# Substitutions in a nanobody directed at a DUF3052 protein

The target is a DUF3052 domain-containing protein from the Terrabacteria group.

Target sequence: MVDSPLIKKLCIKSGQRMIIINPPVGYMDLLGALPEGVELATELEGTFDFIHLFVQTISELENFAPKVISALKYDGMLWIAYPKRTSKVKTDIYRDVGWDVIENAGLRGVSQIAINDVWSALRFRPAERVGK

Starting nanobody, numbered sequentially along the chain: AVQLQASGGGFVQPGGSLRLSCAASGFTGSILGMGWFRQAPGKEREFVSYIFWRNGKIYYEDSVKGRFTISRDNSKNTVYLQMNSLRAEDTATYYCAALIRGPSSGQRALYWGQGTQVTVSS

Predicted complex (target, then binder):
Amino acid sequence: MVDSPLIKKLCIKSGQRMIIINPPVGYMDLLGALPEGVELATELEGTFDFIHLFVQTISELENFAPKVISALKYDGMLWIAYPKRTSKVKTDIYRDVGWDVIENAGLRGVSQIAINDVWSALRFRPAERVGK
Amino acid sequence: AVQLQASGGGFVQPGGSLRLSCAASGFTGSILGMGWFRQAPGKEREFVSYIFWRNGKIYYEDSVKGRFTISRDNSKNTVYLQMNSLRAEDTATYYCAALIRGPSSGQRALYWGQGTQVTVSS
Repeated sequence: MVDSPLIKKLCIKSGQRMIIINPPVGYMDLLGALPEGVELATELEGTFDFIHLFVQTISELENFAPKVISALKYDGMLWIAYPKRTSKVKTDIYRDVGWDVIENAGLRGVSQIAINDVWSALRFRPAERVGK
Repeated sequence: AVQLQASGGGFVQPGGSLRLSCAASGFTGSILGMGWFRQAPGKEREFVSYIFWRNGKIYYEDSVKGRFTISRDNSKNTVYLQMNSLRAEDTATYYCAALIRGPSSGQRALYWGQGTQVTVSS
């Protein structure tokens, strides 16, 4: 049926196994209905096509990074959401600041979207898949 | 098969020190990094510290910064955790972890050791 704008922005596709980690209250309503055949897991176990992680601080990102990266299939979809600078939510992550732990695992940021007035998300890929 | 052999746990009074070590063997591909997680009874396994192999960049969970020091010996595929000024809340099973990139697939997988007990009590 009709995908929400956010489903399209995040590139959530039918049949994917996905997990959403630490979403803000009301996020599932904002996201809307998932495409047909999507399996939304509740535990970070096994391998995923799509991981959507919410963090407010570099410390939270560092805590999740090794586990999240290892659970993602090669070149799977990884979105990491963080608070916008304008949102009044306290954060030490910005578009160009705080991503060392992801980059040291060999991933690079390739695109950014606005989720809403509070949250942005940055997509990561293996560095060897970026830029041609 | 990948094996992570950890050692160095034990019992210590508050304010004491312990040194953990962990050696990786049996893997193919390359180590991206190694580190430590811990799990107290009834709690989720939590990040403690990690070091990446490429550039030596080090990360610590906030509550251990200044007290724990992670280091490595690349020639032995070994990571160490020097734990100083130990507190009761540091009591947990400590698990070595290694993030390893597969040689042909590029898949990044996290492997775990068997754990070593650290108990801090007066």

All structures and binding outcomes described here are computed, not measured.

(1) The first design combines L32F in CDR1 with R108P in CDR3. In the starting nanobody, L32 grazes target A105, while R108 rests on target I69 and hydrogen-bonds to the A105 backbone. The design is predicted to bind far worse than the start. It has no reliable pose from which to read new contacts. Proline cannot donate a hydrogen bond and may distort CDR3, although the bulkier phenylalanine could also contribute.

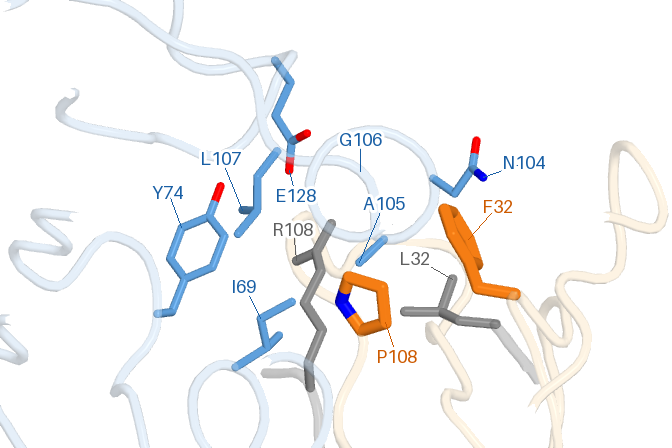
Binder substitutions R108P and L32F near target I69, A105 and L107, with old side chains in gray, new ones in orange and target residues in blue. These views use one predicted model apiece and draw its polar contacts as dashes; a bond that most other predictions lack is treated as absent in the text.

(2) R108K and L110E alter two CDR3 residues. Binder R108 engages target I69 and A105, and binder L110 lies against target P66 and K67. This is a much poorer predicted binder than the start, and its placement on the target is uncertain. Lysine keeps the charge but may not reproduce arginine's hydrogen-bonding geometry, and glutamate may suit a nonpolar contact badly despite the nearby lysine.

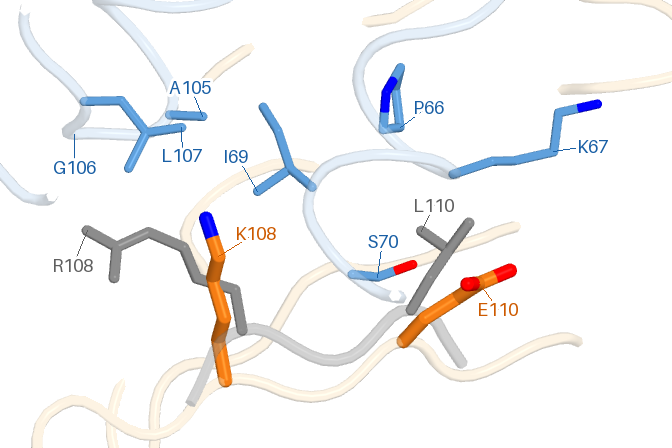
R108K and L110E, laid onto the earlier design's pose, with target P66, K67, I69 and A105.

(3) Q107R is paired with R108A. Binder Q107 hydrogen-bonds to the backbone of target L72 and Y74 and leans on K73, while binder R108 contacts target I69 and A105. Predicted binding is far worse than for the start. No dependable complex emerges, plausibly because neighboring anchors to the target backbone are disturbed together.

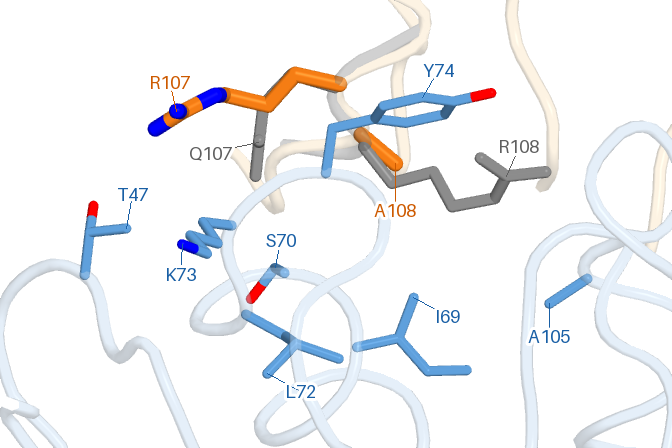
Q107R and R108A beside target I69, L72, K73, Y74 and A105.

(4) This design carries L32I and, in CDR2, R54K. The original residues make only marginal contact, L32 with target A105 and R54 with target E103 and N104. The pair is predicted to bind far better than the start and becomes the running best. Binder I32 now packs against target A105, whereas K54 has no lasting contact. Elsewhere, binder Y59 gains a hydrogen bond to target D100, and binder R108 gains packing with target L107. Isoleucine, which branches closer to the backbone, may fit the small alanine more snugly, but neither substitution is tested alone.

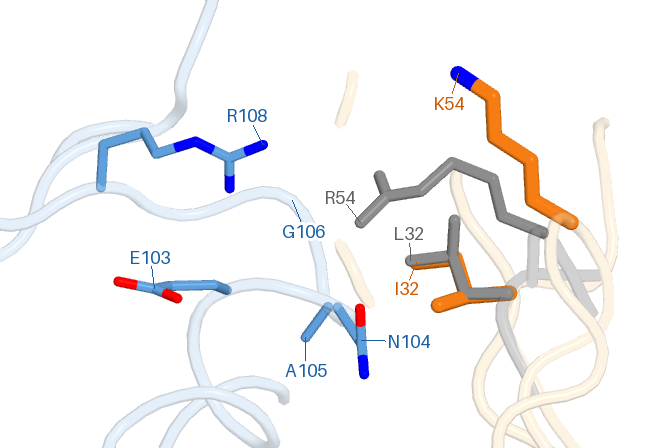
L32I and R54K with target E103, N104 and A105.

(5) Q107F replaces the binder glutamine that bonds to the backbone of target L72 and Y74 and touches K73. The result is a far poorer predicted binder than the running best, with no trustworthy pose. Since this is the only substitution, the loss belongs to position 107. The target loop probably needs a hydrogen-bonding partner for its backbone, which an amide supplies and a phenyl ring does not.

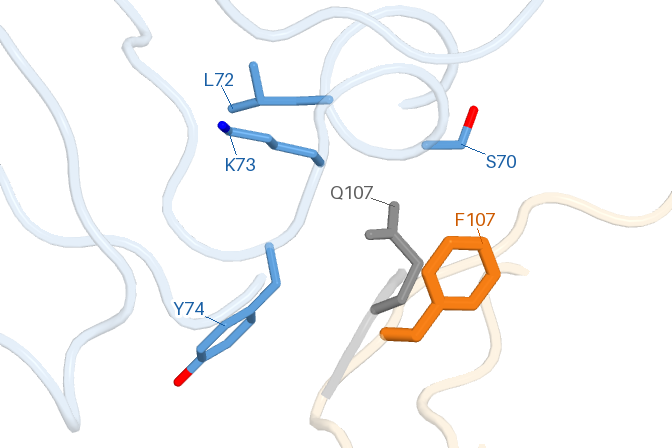
Q107F next to target S70, L72, K73 and Y74.

(6) Y59W in CDR2 accompanies R101T in CDR3. Binder Y59 lies across target E62, D100 and V101 and hydrogen-bonds to D100 and N104, while binder R101 forms a salt bridge with target E128. The design is predicted to bind much worse than the running best. W59 keeps the packing but bonds to target E62 instead, and T101 makes no persistent contact. Packing also disappears between binder F37 and target P66, and between binder R108 and target L107. Losing the tyrosine hydroxyl, the charge pair or both could explain the decline.

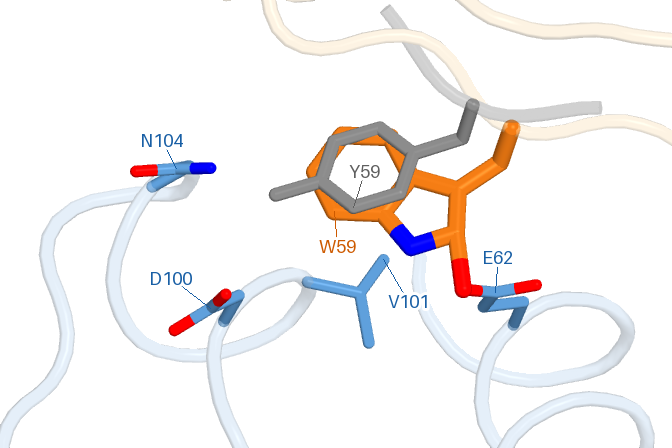
Y59W among target E62, D100, V101 and N104.

(7) I32T is combined with S105Y in CDR3. Binder I32 sits against target A105, and binder S105 only brushes target Y74. Relative to the running best, predicted binding is far worse, and the nanobody cannot be placed with confidence. Threonine retains the branching of isoleucine but adds polarity at a nonpolar contact, while tyrosine may crowd the loop. Either could be responsible.

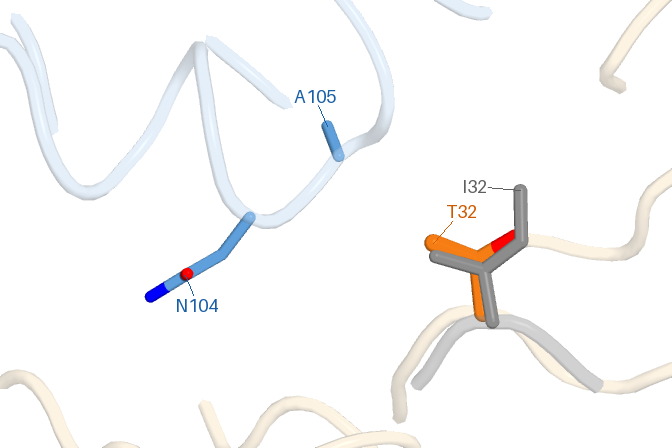
I32T with target N104 and A105.

(8) S105G and Q107L both fall in CDR3, where S105 lightly touches target Y74 and Q107 bonds to the backbone of target L72 and Y74. They give a much poorer predicted binder than the running best. The pose is too uncertain to assign contacts. Leucine is close to glutamine in size but lacks its amide, which fits the reading of design 5, though glycine may also loosen the loop.

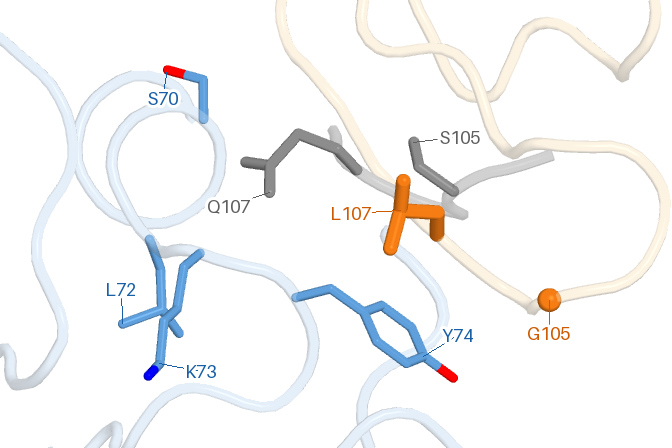
Q107L and S105G near target L72, K73 and Y74.

(9) Here Y59W is joined by L99F in CDR3. Binder Y59 contacts target E62, D100, V101 and N104, and binder L99 rests on target S70. This combination is predicted to bind far worse than the running best and yields no credible pose. The larger side chains may not fit the available space. Tryptophan is shared with design 6, but a second substitution obscures its effect in both.

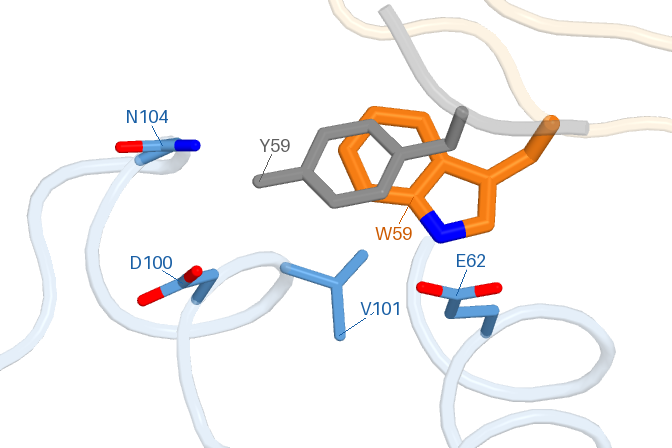
Y59W shown with target E62, D100, V101 and N104.

(10) F52T in CDR2 is made together with Q107M. Binder F52 covers target V101, N104 and A105 on a helix, and Q107 holds the target loop from L72 to Y74. A far poorer predicted binder than the running best results, without a well-defined complex. Threonine is probably too small to cover the helical patch, and methionine cannot replace glutamine's hydrogen bonds. Their separate costs are unknown.

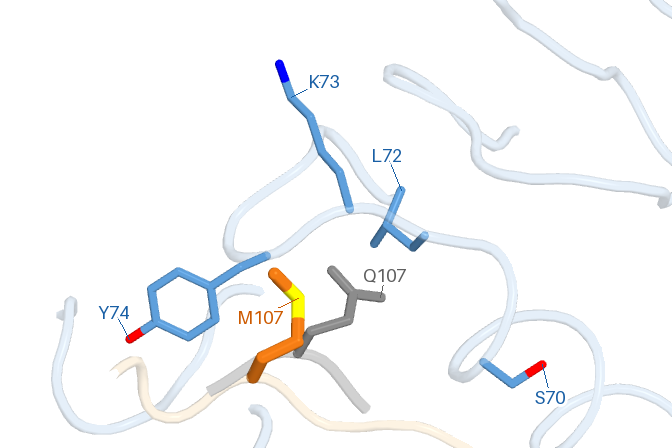
Q107M beside target S70, L72, K73 and Y74.

(11) S105L and Q107M replace the binder serine that skims target Y74 and the glutamine that bonds to the same loop's backbone. The design is predicted to bind much worse than the running best. Its contacts cannot be modelled reliably. The outcome suggests that extra hydrophobic surface does not make up for the amide, although leucine at 105 may carry its own penalty.

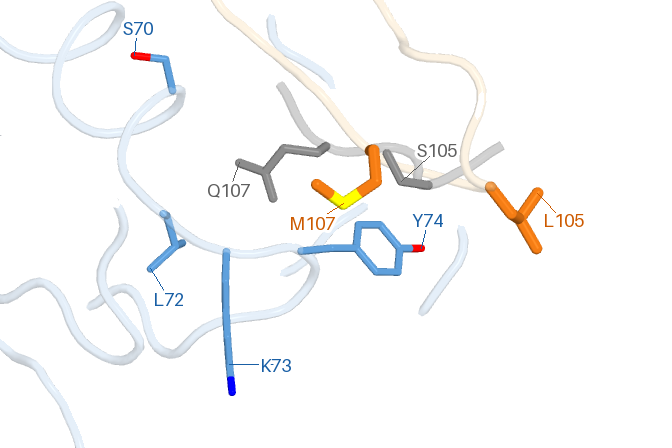
Q107M and S105L with target L72, K73 and Y74.

(12) A109Y enlarges a CDR3 residue that makes only glancing contact with target S70. The design is a better predicted binder and becomes the running best, adding A109Y to L32I and R54K. Y109 still only grazes target S70, and packing is lost between binder F37 and target P66 and between binder R108 and target L107. The contacts do not explain the gain, though the ring might help support the CDR3 conformation.

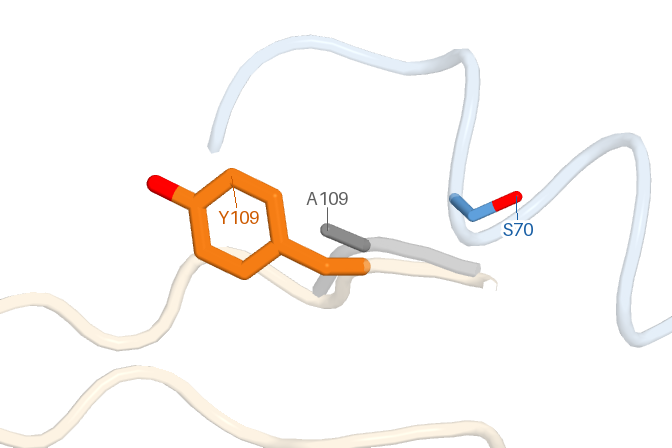
A109Y near target S70.

(13) G106P is combined with R108A. Binder G106 scarcely meets target Y74, while binder R108 lies on target I69 and bonds to the A105 backbone. Predicted binding is far worse than for the running best. P106 now packs against target Y74, but A108 merely brushes target S70. The hydrogen bond from binder Y59 to target D100 and the salt bridge from binder R101 to target E128 also vanish. Loss of the arginine is a likely cause, consistent with designs 1 to 3, although proline may also reshape the loop.

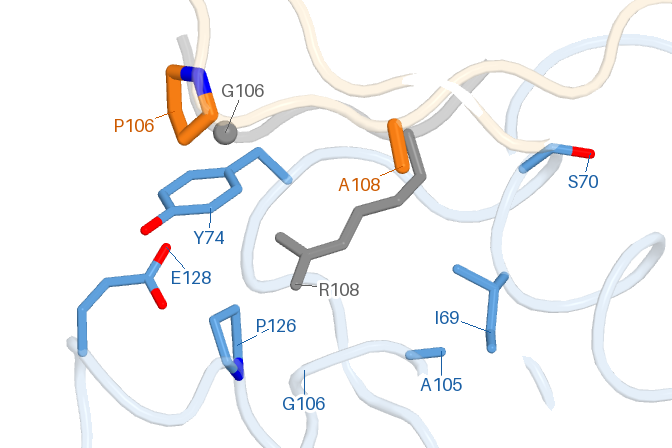
R108A and G106P with target I69, S70, Y74, A105 and E128.

(14) I31L and G33L flank binder I32 in CDR1, and neither original residue has a stable contact with the target. The design is predicted to bind better, and both substitutions pass into the running best. L31 still makes no lasting contact, and L33 just reaches target P66. Binder F37 regains its packing with P66, while binder Y50 now hydrogen-bonds to the backbone of target E62 and rests on V101. The benefit may therefore be indirect, with altered packing settling nearby aromatic residues, and it cannot be assigned to either substitution alone.

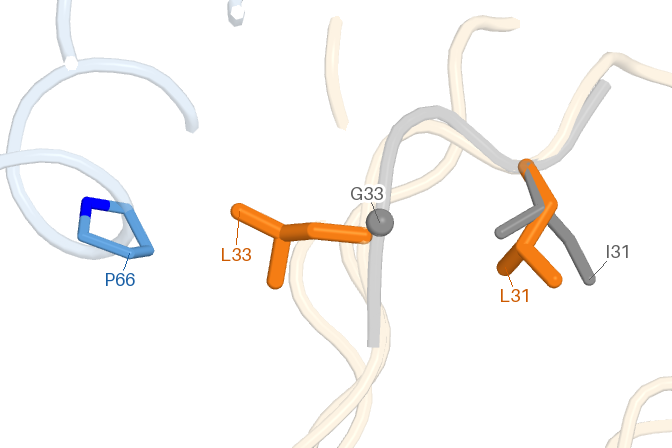
G33L and I31L with target P66.

(15) K57N changes a CDR2 lysine that lightly contacts target D100 and N104. The design is predicted to bind about as well as the running best, which is retained. N57 keeps only a faint contact with target N104, suggesting that the positive charge contributes little despite the nearby aspartate.

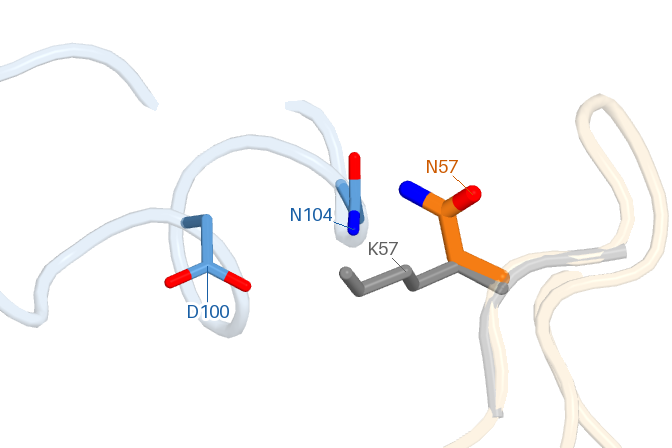
K57N near target D100 and N104.

(16) S105T adds a methyl group to the binder serine that brushes target Y74. Predicted binding is essentially unchanged, and the running best keeps its serine. T105 touches Y74 just as lightly, so this peripheral position appears to tolerate a conservative substitution.

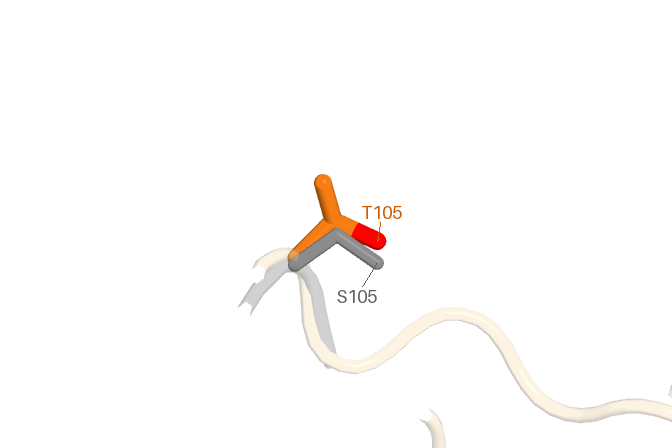
S105T, with no target residue close enough to be drawn.

The best design overall is design 14, which carries I31L, L32I, G33L, R54K and A109Y. It is predicted to bind far better than the start, with a confidently modelled interface.

Final sequence: AVQLQASGGGFVQPGGSLRLSCAASGFTGSLILMGWFRQAPGKEREFVSYIFWKNGKIYYEDSVKGRFTISRDNSKNTVYLQMNSLRAEDTATYYCAALIRGPSSGQRYLYWGQGTQVTVSS

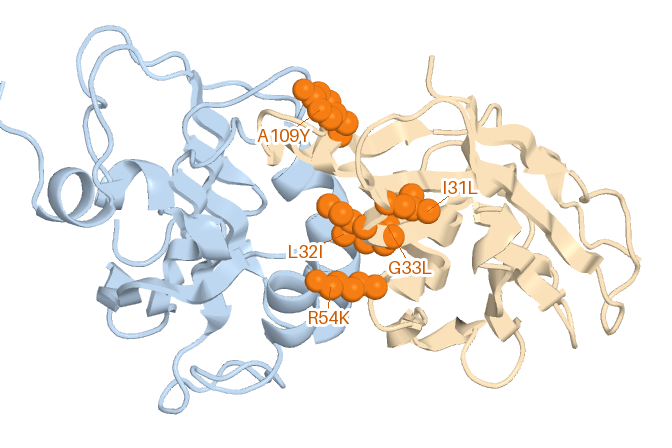
The whole final complex, with the target in pale blue, the binder in pale orange and side chains that differ from the start as orange spheres.

Against this target, the predictions favor a CDR3 that hydrogen-bonds to exposed backbone. Binder Q107 does so at target L72 and Y74, and binder R108 at target A105 and G106 while also lying against I69. Binder R101 supplies a positive charge for target E128, and binder L110 a nonpolar surface for target P66 and K67.

The target's helices are met largely by aromatic side chains. Binder F37 and F47 in the framework cover target E62, N63, P66 and K67, while Y50, F52 and Y59 in CDR2 gather around target V101. Polar groups complete this surface, with binder Y59 bonding to target D100 and N104, and binder N55 also bonding to N104.

The predicted gains come from keeping this core and adjusting its margins: aliphatic residues at binder positions 31 to 33, lysine at 54 and tyrosine at 109, of which only the tyrosine is tested alone. The clearest thing to avoid is a hydrophobic replacement for binder Q107. Designs that replace binder F52, Y59, L99, R101, R108 or L110 are also much poorer predicted binders, though that evidence comes entirely from paired substitutions.